The target is a DNA breaking-rejoining protein from Xanthomonadales: MAVLLAMAGTASAADPACKTNFKQEGKFMTGRSFTTFDTVPGVNVSTAYKRIYAEGTKSGLRVASSDEKAGVISFEQPNGGVDFTGAKATLPWNVVIEAQGKKDVKITVTKTTPGGFSTSTDFQITSMCAVIDAAR

The starting binder is a nanobody, numbered sequentially along its chain: EVQLVESGGGLVQPGGSLRLSCAASGFTFSRSGMSWVRQAPGKGLEWVSYINESGSDINYADSVKGRFTISRDNSKNTLYLQMNSLRAEDTASYYCARFIYEGTPDLVWGQGTLVTVSS

Predicted complex (target, then binder):
Amino acid sequence: MAVLLAMAGTASAADPACKTNFKQEGKFMTGRSFTTFDTVPGVNVSTAYKRIYAEGTKSGLRVASSDEKAGVISFEQPNGGVDFTGAKATLPWNVVIEAQGKKDVKITVTKTTPGGFSTSTDFQITSMCAVIDAAR
Amino acid sequence: EVQLVESGGGLVQPGGSLRLSCAASGFTFSRSGMSWVRQAPGKGLEWVSYINESGSDINYADSVKGRFTISRDNSKNTLYLQMNSLRAEDTASYYCARFIYEGTPDLVWGQGTLVTVSS
């Protein structure tokens, strides 16, 4: 329609907020940190925690530490990365779940890679967004 | 099914230049970070350079910084390494490498292309 043409081809399918909030810091040889977040409506911290904890362990992540009341889960991803020589690494994940308003939560996911670990941005976004989506 | 094919190696004198190419197929090249690694005769692997999907994150080993330039053309599924001011110690087989993150992460290499720097 004429309204769509007035958008001058800048329209895109709405990306999920976890994708648009995604940030990468650091460099390949010194290590990188990946962070994203989203708001999940209609769940409280305890429910989101239980859903993320269950999905993470079902998906092969190991719980290194957690605190349900604080809304914090630290996972380790075994064989989650490979350096340029083919050596495997275990990657840490940190999940923070915070109440947002009366009935929503904000979920922040952080993942780090050691120096020499190569990764694709798409795979980091997809895997980190899947953790947030488990709370929905 | 994933294939990486390096080309452009050869014999060159010190101070000379070569441009290596890596033709990629069997995966979505534009969504993969890529690296060059090399192996000198009798030595282990040495990382040379990295470039992310968009070309916005580029890194070099100290030994090649200022002399080598990594680039990519996502429309042609091709990775490049421009090598200038070549030295005898740059003599090696050069491999392009792609990282796989689905399931068990792994590194995929091509067959390599030999660069010999000799007077």
């Amino acid at each position: 329609m004429a309204v769509l043409l007035a958008m001058a081809g800048t329209a895109s399918a709405a990306d999920p907020a976890c994708k648009t909030n995604f940030k990468q810091e650091g460099k390949f040889m010194t290590g990188r940190s990946f962070t994203t977040f989203d708001t999940v409506p209609g769940v409280n911290v305890s429910t989101a925690y239980k859903r993320i904890y269950a999905e993470g362990t079902k998906s092969g992540l190991r719980v290194a530490s957690s605190d349900e009341k604080a809304g914090v889960i630290s996972f380790e991803q075994p064989n989650g990365g490979v350096d340029f020589t083919g050596a495997k690494a275990t990657l840490p994940w940190n999940v923070v779940i915070e109440a947002q308003g009366k009935k929503d939560v904000k979920i922040t996911v952080t993942k780090t890679t050691p120096g020499g670990f190569s990764t694709s941005t798409d795979f980091q976004i997809t895997s980190m967004c899947a953790v947030i989506d488990a709370a929905r | 099914e994933v294939q990486l094919v390096e080309s452009g190696g050869g014999l060159v004198q010190p101070g000379g230049s070569l441009r290596l190419s890596c033709a990629a197929s069997g995966f979505t090249f534009s969504r993969s970070g890529m690296s060059w690694v090399r192996q000198a005769p009798g030595k282990g692997l040495e990382w040379v350079s990295y470039i992310n999907e968009s070309g916005s994150d580029i890194n070099y080993a100290d030994s090649v910084k200022g002399r080598f330039t990594i680039s990519r053309d996502n429309s042609k599924n091709t990775l490049y390494l421009q090598m200038n001011s070549l030295r005898a110690e740059d003599t090696a087989s050069y491999y392009c490498a792609r990282f796989i993150y689905e399931g068990t992460p792994d590194l995929v290499w091509g067959q390599g292309t030999l660069v010999t720097v000799s007077s």

All structures and binding outcomes here are computed predictions, not measurements.

The first variant changes the binder's arginine 31 to aspartate in CDR1. The starting design, which serves as parent, has no reliable pose, so the partners of Arg31 are unknown. Does binding to the target drop?

Prediction: No, it holds about steady. Reversing the charge leaves the pose unresolved, and the parent stays.

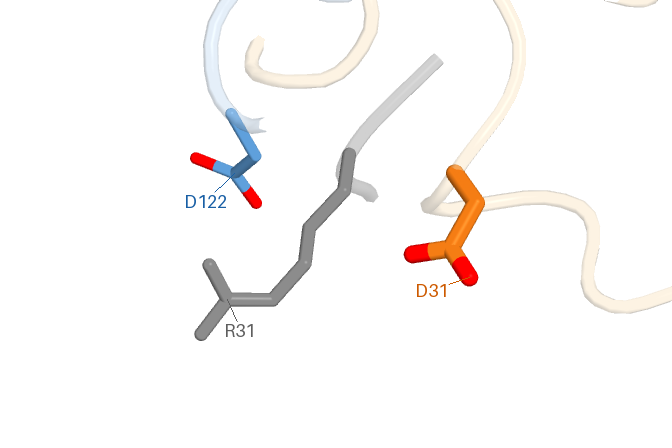
Arginine 31 to aspartate, with the old side chain in gray, the new one in orange and the target's Asp122 in blue. Dashes in these pictures mark polar contacts in a single prediction; the text follows the consensus of the predictions, so the two can differ.

Pro105, in CDR3, likewise has no contacts we can trust yet. If we change proline 105 to glutamine, does the binder hold onto the target any differently?

Prediction: Not really; it is much as before. The binder still finds no settled position, and the edit is dropped.

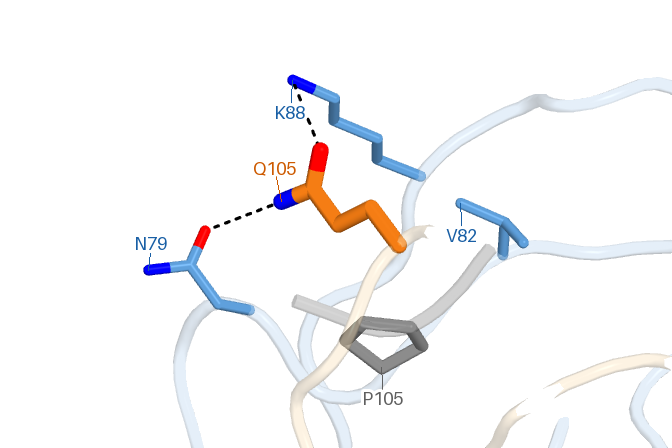
Proline 105 to glutamine, with the target's Asn79, Val82 and Lys88 and the old binder overlaid on the new pose.

Still without a pose to consult, take three CDR2 edits together: tyrosine 50 to asparagine, glutamate 53 to aspartate and asparagine 59 to tryptophan. Is this variant an improvement or a regression?

Prediction: A regression. No dependable contacts explain it, and no single edit can be blamed. The parent stays.

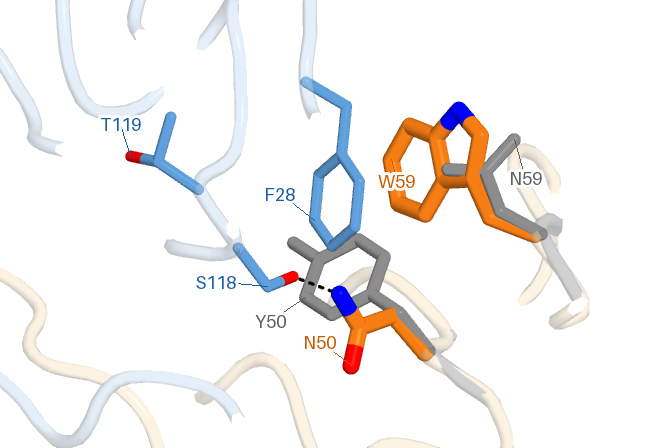
Tyrosine 50 to asparagine and asparagine 59 to tryptophan, with the target's Phe28, Ser118 and Thr119 and the old binder overlaid on the new pose.

The partners of Asn59 in CDR2 remain unknown. Would changing asparagine 59 to aspartate hurt how this binder sticks?

Prediction: No, it should help a great deal. A credible pose appears, with Asp59 resting against the target's Lys27 and Phe28 and hydrogen bonding to the backbone of Phe28 and Met29. A carboxylate probably suits this loop because it accepts bonds from backbone NH groups beside a positive lysine. This variant becomes the parent.

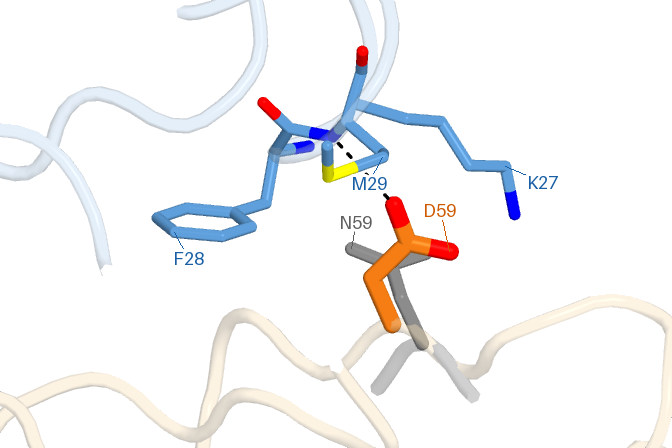
Asparagine 59 to aspartate, with the target's Lys27, Phe28 and Met29.

In this parent, Tyr50 of CDR2 lies against the target's Phe28 and Ser118 and hydrogen bonds to that serine. Judge tyrosine 50 to leucine: does binding drop?

Prediction: Yes, sharply, and the pose becomes uncertain again. Leucine is hydrophobic but lacks tyrosine's reach and flat ring, which may be needed against Phe28. Tyr50 stays.

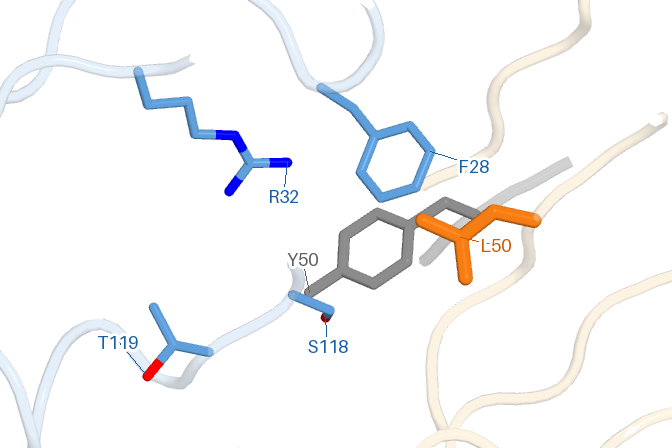
Tyrosine 50 to leucine, with the target's Phe28, Arg32, Ser118 and Thr119.

Phe99 in CDR3 touches the target's Phe28, Val82, Asp83, Phe84 and Ser118. If we change phenylalanine 99 to leucine, does the binder hold on any differently?

Prediction: Yes, its hold weakens. Leu99 meets the target's Val82, Ser118 and Thr119 but misses Asp83 and both aromatic rings, while the binder's Tyr50 shifts its hydrogen bond to the Thr119 backbone. The smaller side chain seems to underfill this largely hydrophobic site. Phe99 stays.

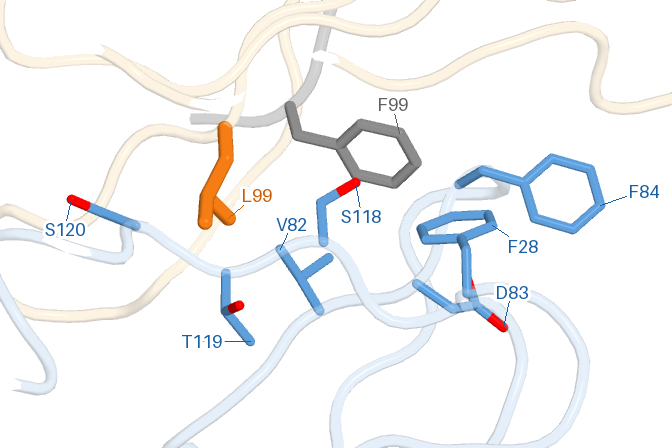
Phenylalanine 99 to leucine, with target residues including Phe28, Val82, Phe84 and Ser118.

Tyr101 in CDR3 runs along the target's Ser118, Thr119 and Ser120, hydrogen bonding to Ser118. Is tyrosine 101 to isoleucine an improvement or a regression?

Prediction: Neither; it performs on par. Ile101 keeps only Ser120. The target's Lys88 loses its salt bridge to the binder's Asp106 and bonds to the backbone of the binder's Pro105. Either the lost contacts matter little or the rearrangement offsets them. The parent is unchanged.

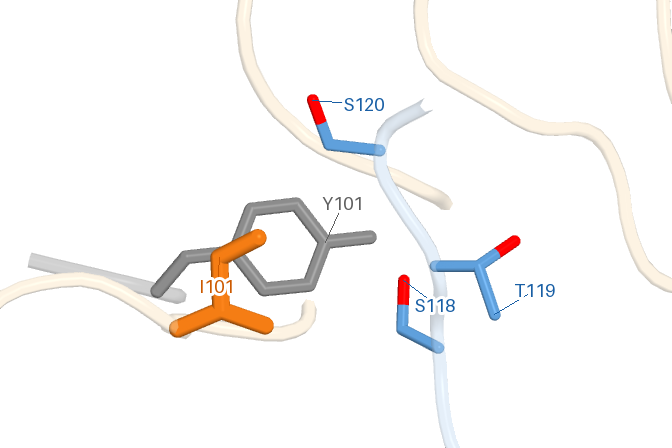
Tyrosine 101 to isoleucine, with the target's Ser118, Thr119 and Ser120.

Pro105 of CDR3 now sits against the target's Asn79, Gly81 and Val82. Would proline 105 to serine hurt how the binder sticks?

Prediction: Yes, it is expected to hurt. Ser105 hydrogen bonds to the Gly81 backbone and touches the target's Lys88, but leaves Asn79 and Val82. The binder's Asp59 also loses its bond to the target's Met29. A polar contact apparently cannot replace proline's compact, loop-stiffening ring, so Pro105 stays.

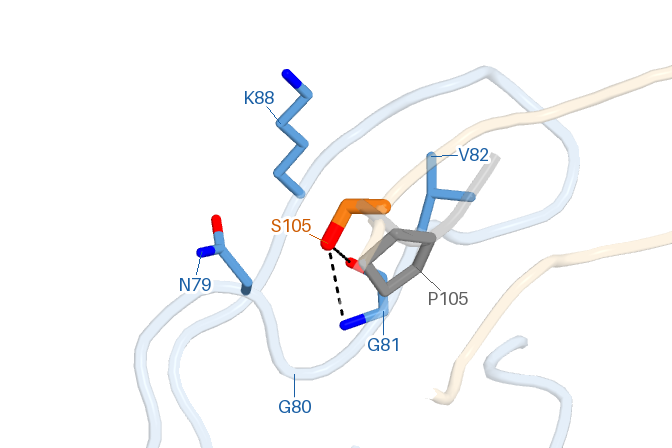
Proline 105 to serine, with the target's Asn79 through Val82 and Lys88.

Return to the binder's Phe99, set among the target's Phe28, Val82, Asp83, Phe84 and Ser118. Judge phenylalanine 99 to histidine: does binding drop?

Prediction: Yes, it drops. His99 keeps Phe28 and hydrogen bonds to Ser118, but gives up Val82, Asp83 and Phe84. Leucine also loses the last two, suggesting that the site needs both the size and the nonpolar face of phenylalanine. The edit is dropped.

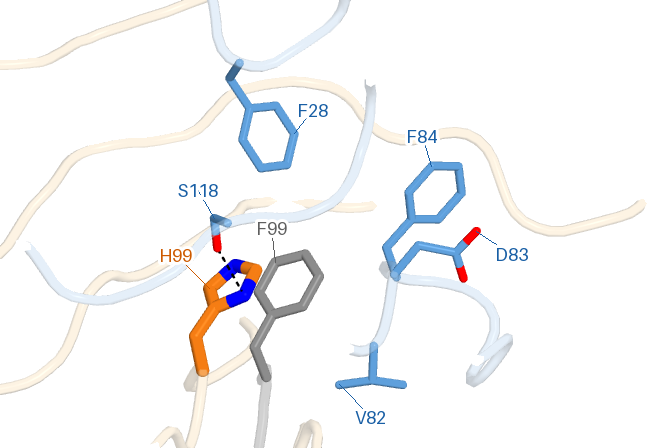
Phenylalanine 99 to histidine, with the target's Phe28, Val82, Asp83, Phe84 and Ser118.

The binder's Tyr101 still hydrogen bonds to the target's Ser118 and lies along Ser118 through Ser120. If we change tyrosine 101 to phenylalanine, removing the hydroxyl, does the hold differ?

Prediction: Not really. Phe101 covers the same stretch and adds the target's Val82, without the hydrogen bond. Together with the isoleucine variant, this suggests that the bond is dispensable. The parent keeps Tyr101.

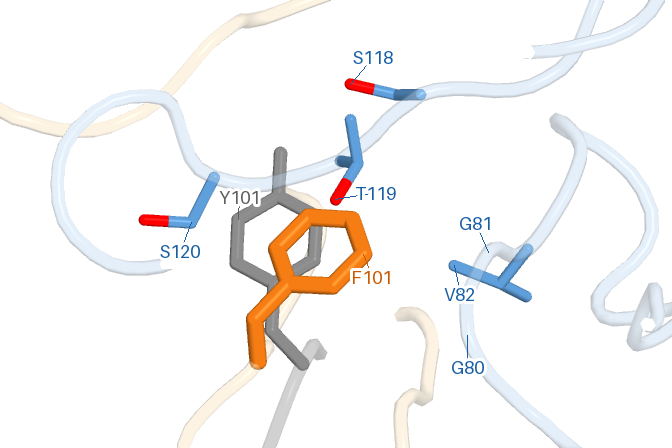
Tyrosine 101 to phenylalanine, with target residues including Val82, Ser118, Thr119 and Ser120.

Now combine tyrosine 50 to isoleucine, glutamate 53 to asparagine and phenylalanine 99 to tryptophan. Both old rings contact the target's Phe28 and Ser118, Phe99 also reaches Val82 through Phe84, and Glu53 grazes Thr119 through Thr121. Is this an improvement or a regression?

Prediction: A large regression, with no trustworthy pose left. Losing the ring at position 50 could suffice, as the leucine variant there suggests, and tryptophan may crowd its site, but the effects cannot be separated. The parent stays.

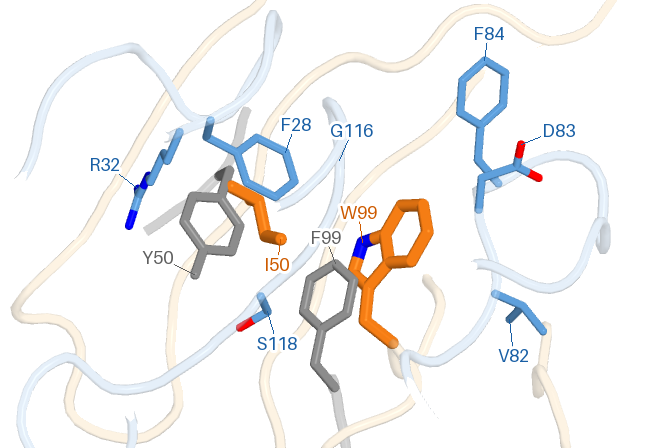
Phenylalanine 99 to tryptophan and tyrosine 50 to isoleucine, with target residues including Phe28, Val82, Phe84 and Ser118.

Glu53 in CDR2 only brushes the target's Thr119, Ser120 and Thr121. Would glutamate 53 to proline hurt binding?

Prediction: Yes, it is likely to hurt. Pro53 makes no lasting contact, and the binder's Asp106 loses its salt bridge to the target's Lys88. Since that loss is tolerated in an earlier variant, the contacts explain little; proline may distort CDR2. Glu53 stays.

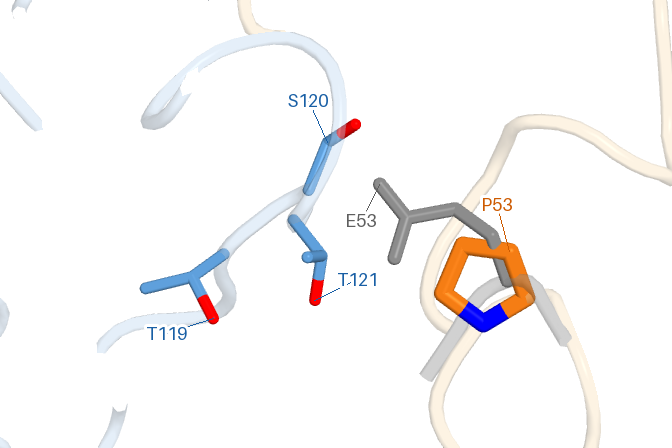
Glutamate 53 to proline, with the target's Thr119, Ser120 and Thr121.

In CDR3, Glu102 has no regular partner, Asp106 forms a salt bridge with the target's Lys88, and Leu107 leans on the target's Phe84, Thr85 and Gly86. Judge glutamate 102 to aspartate, aspartate 106 to glutamate and leucine 107 to valine together: does binding drop?

Prediction: No, it climbs. Asp102 remains free, Glu106 merely skims the target's Val82, and Val107 keeps only Phe84. The binder's Tyr50 lets go of the target's Ser118, and Phe99 of Phe28, but framework residues Val37 and Leu45 now reach Phe84. Closer enclosure of that ring may explain the gain, though no edit can take sole credit. All three pass into the new parent.

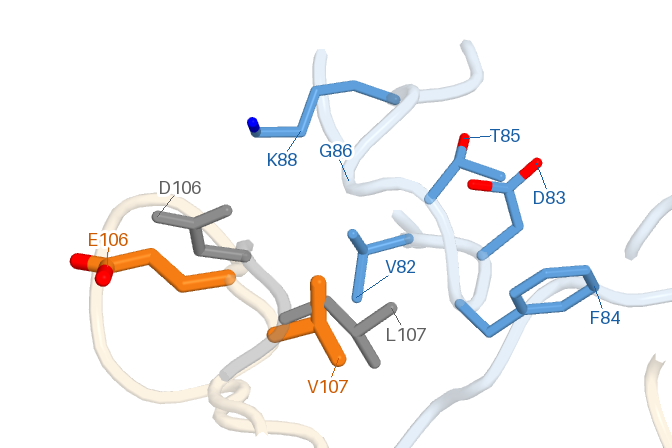
Leucine 107 to valine and aspartate 106 to glutamate, with the target's Val82 through Gly86 and Lys88.

Asp57 in CDR2 hydrogen bonds to the target's Gln24 and forms a salt bridge with its Arg32. If we change aspartate 57 to tyrosine, does the binder hold on any differently?

Prediction: Yes, it holds on better. Tyr57 lies against Gln24 and Arg32 and hydrogen bonds to the target's backbone at Gly26 and Phe28. The binder's Tyr50 regains Ser118 and its Asn52 bonds to Thr121, although Asp59 loses its bond to Met29. Broad ring contact plus backbone bonding probably outweighs the charge pair. This variant becomes the parent.

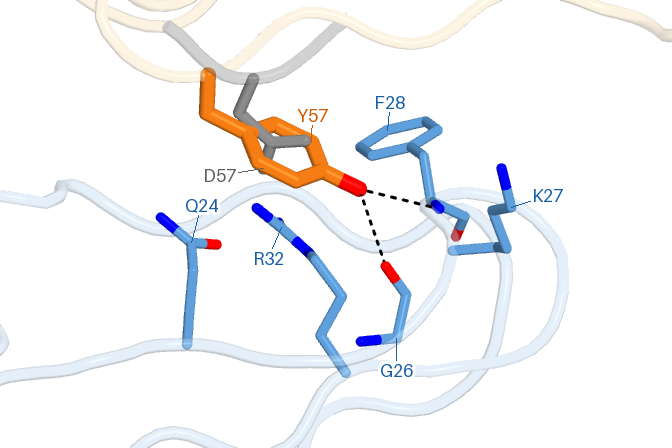
Aspartate 57 to tyrosine, with the target's Gln24, Gly26, Lys27, Phe28 and Arg32.

The binder's Glu53 now hydrogen bonds to the target's Ser120 and Thr121, near the like-charged Asp122. Its Phe99 touches the target's Val82 through Phe84 and Ser118, and its Thr104 grazes Lys88. Is combining glutamate 53 to asparagine, phenylalanine 99 to histidine and threonine 104 to tryptophan an improvement or a regression?

Prediction: A severe regression. Asn53 loses the hydrogen bonds, His99 gains the target's Phe28 but leaves Val82 and Asp83, and Trp104 finds no stable partner. Histidine, unfavorable alone in an earlier parent, plausibly contributes, as may asparagine's shorter reach. None of the edits is kept.

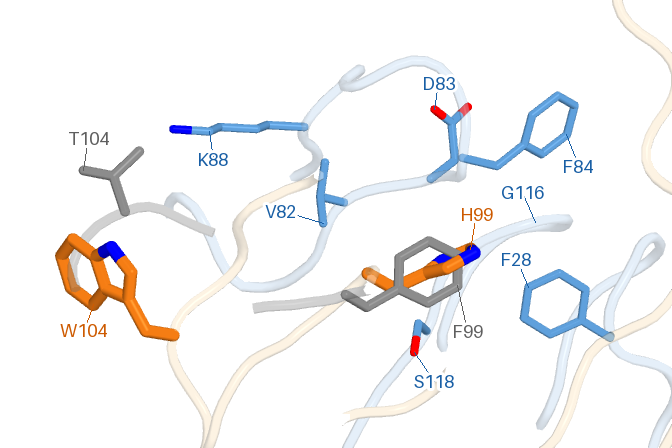
Phenylalanine 99 to histidine and threonine 104 to tryptophan, with target residues including Phe28, Phe84, Lys88 and Ser118.

The binder's Pro105 nestles against the target's Asn79, Gly81, Val82 and Lys88, with its backbone hydrogen bonded to that lysine. Would proline 105 to tryptophan hurt how the binder sticks?

Prediction: Yes, it should hurt badly. Trp105 spreads over the target's Gly80 through Val82, Thr119 and Ser120 and bonds to the backbone of Asn79 and Gly80, while the binder's Tyr101 loses Ser118. These contacts alone do not explain so large a fall. As with serine, losing proline's shape and rigidity may be the cost. Pro105 stays.

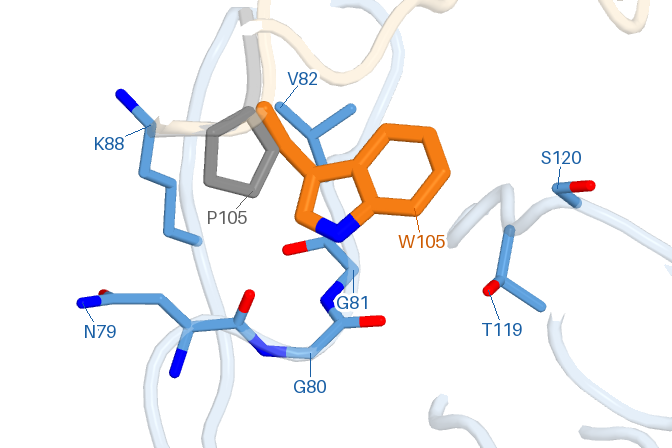
Proline 105 to tryptophan, with the target's Asn79 through Val82, Lys88, Thr119 and Ser120.

The best design overall carries Tyr57, Asp59, Asp102, Glu106 and Val107, and is predicted to bind far better than the start, with a confidently modelled interface: EVQLVESGGGLVQPGGSLRLSCAASGFTFSRSGMSWVRQAPGKGLEWVSYINESGSYIDYADSVKGRFTISRDNSKNTLYLQMNSLRAEDTASYYCARFIYDGTPEVVWGQGTLVTVSS

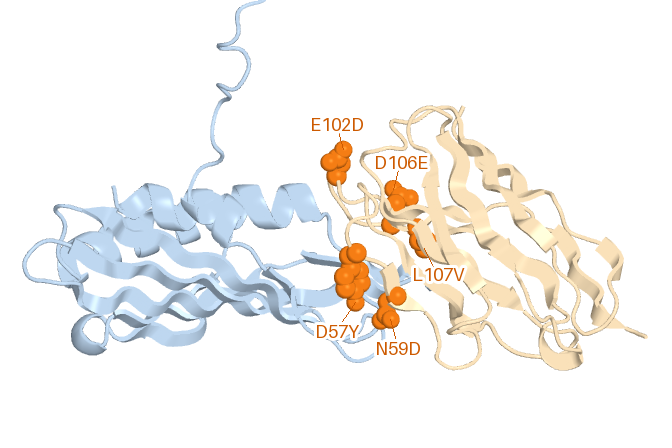
The final complex, with the target in pale blue, the binder in pale orange and side chains that differ from the start as orange spheres.

The predictions favor a binder that grips the target's loop around Phe28 and surrounds its Phe84. At that loop, they favor aspartate at binder position 59 and tyrosine at 57 to bond with the backbone, with the rings of Tyr50 and Trp47 against Phe28. Around Phe84, they favor a hydrophobic lining made of the binder's Val37, Leu45, Trp47, Phe99, Val107 and Trp109. They also favor keeping proline at 105 against the target's Asn79, Gly81 and Val82, and glutamate at 53 within reach of its Ser120 and Thr121.

Binder position 101 tolerates isoleucine or phenylalanine, and salt bridges to the target's Arg32 and Lys88 appear expendable. The edits predicted to weaken binding, and so best avoided, are leucine at 50, proline at 53, a smaller or more polar side chain at 99, and serine or tryptophan at 105, even when the replacement brings new hydrogen bonds.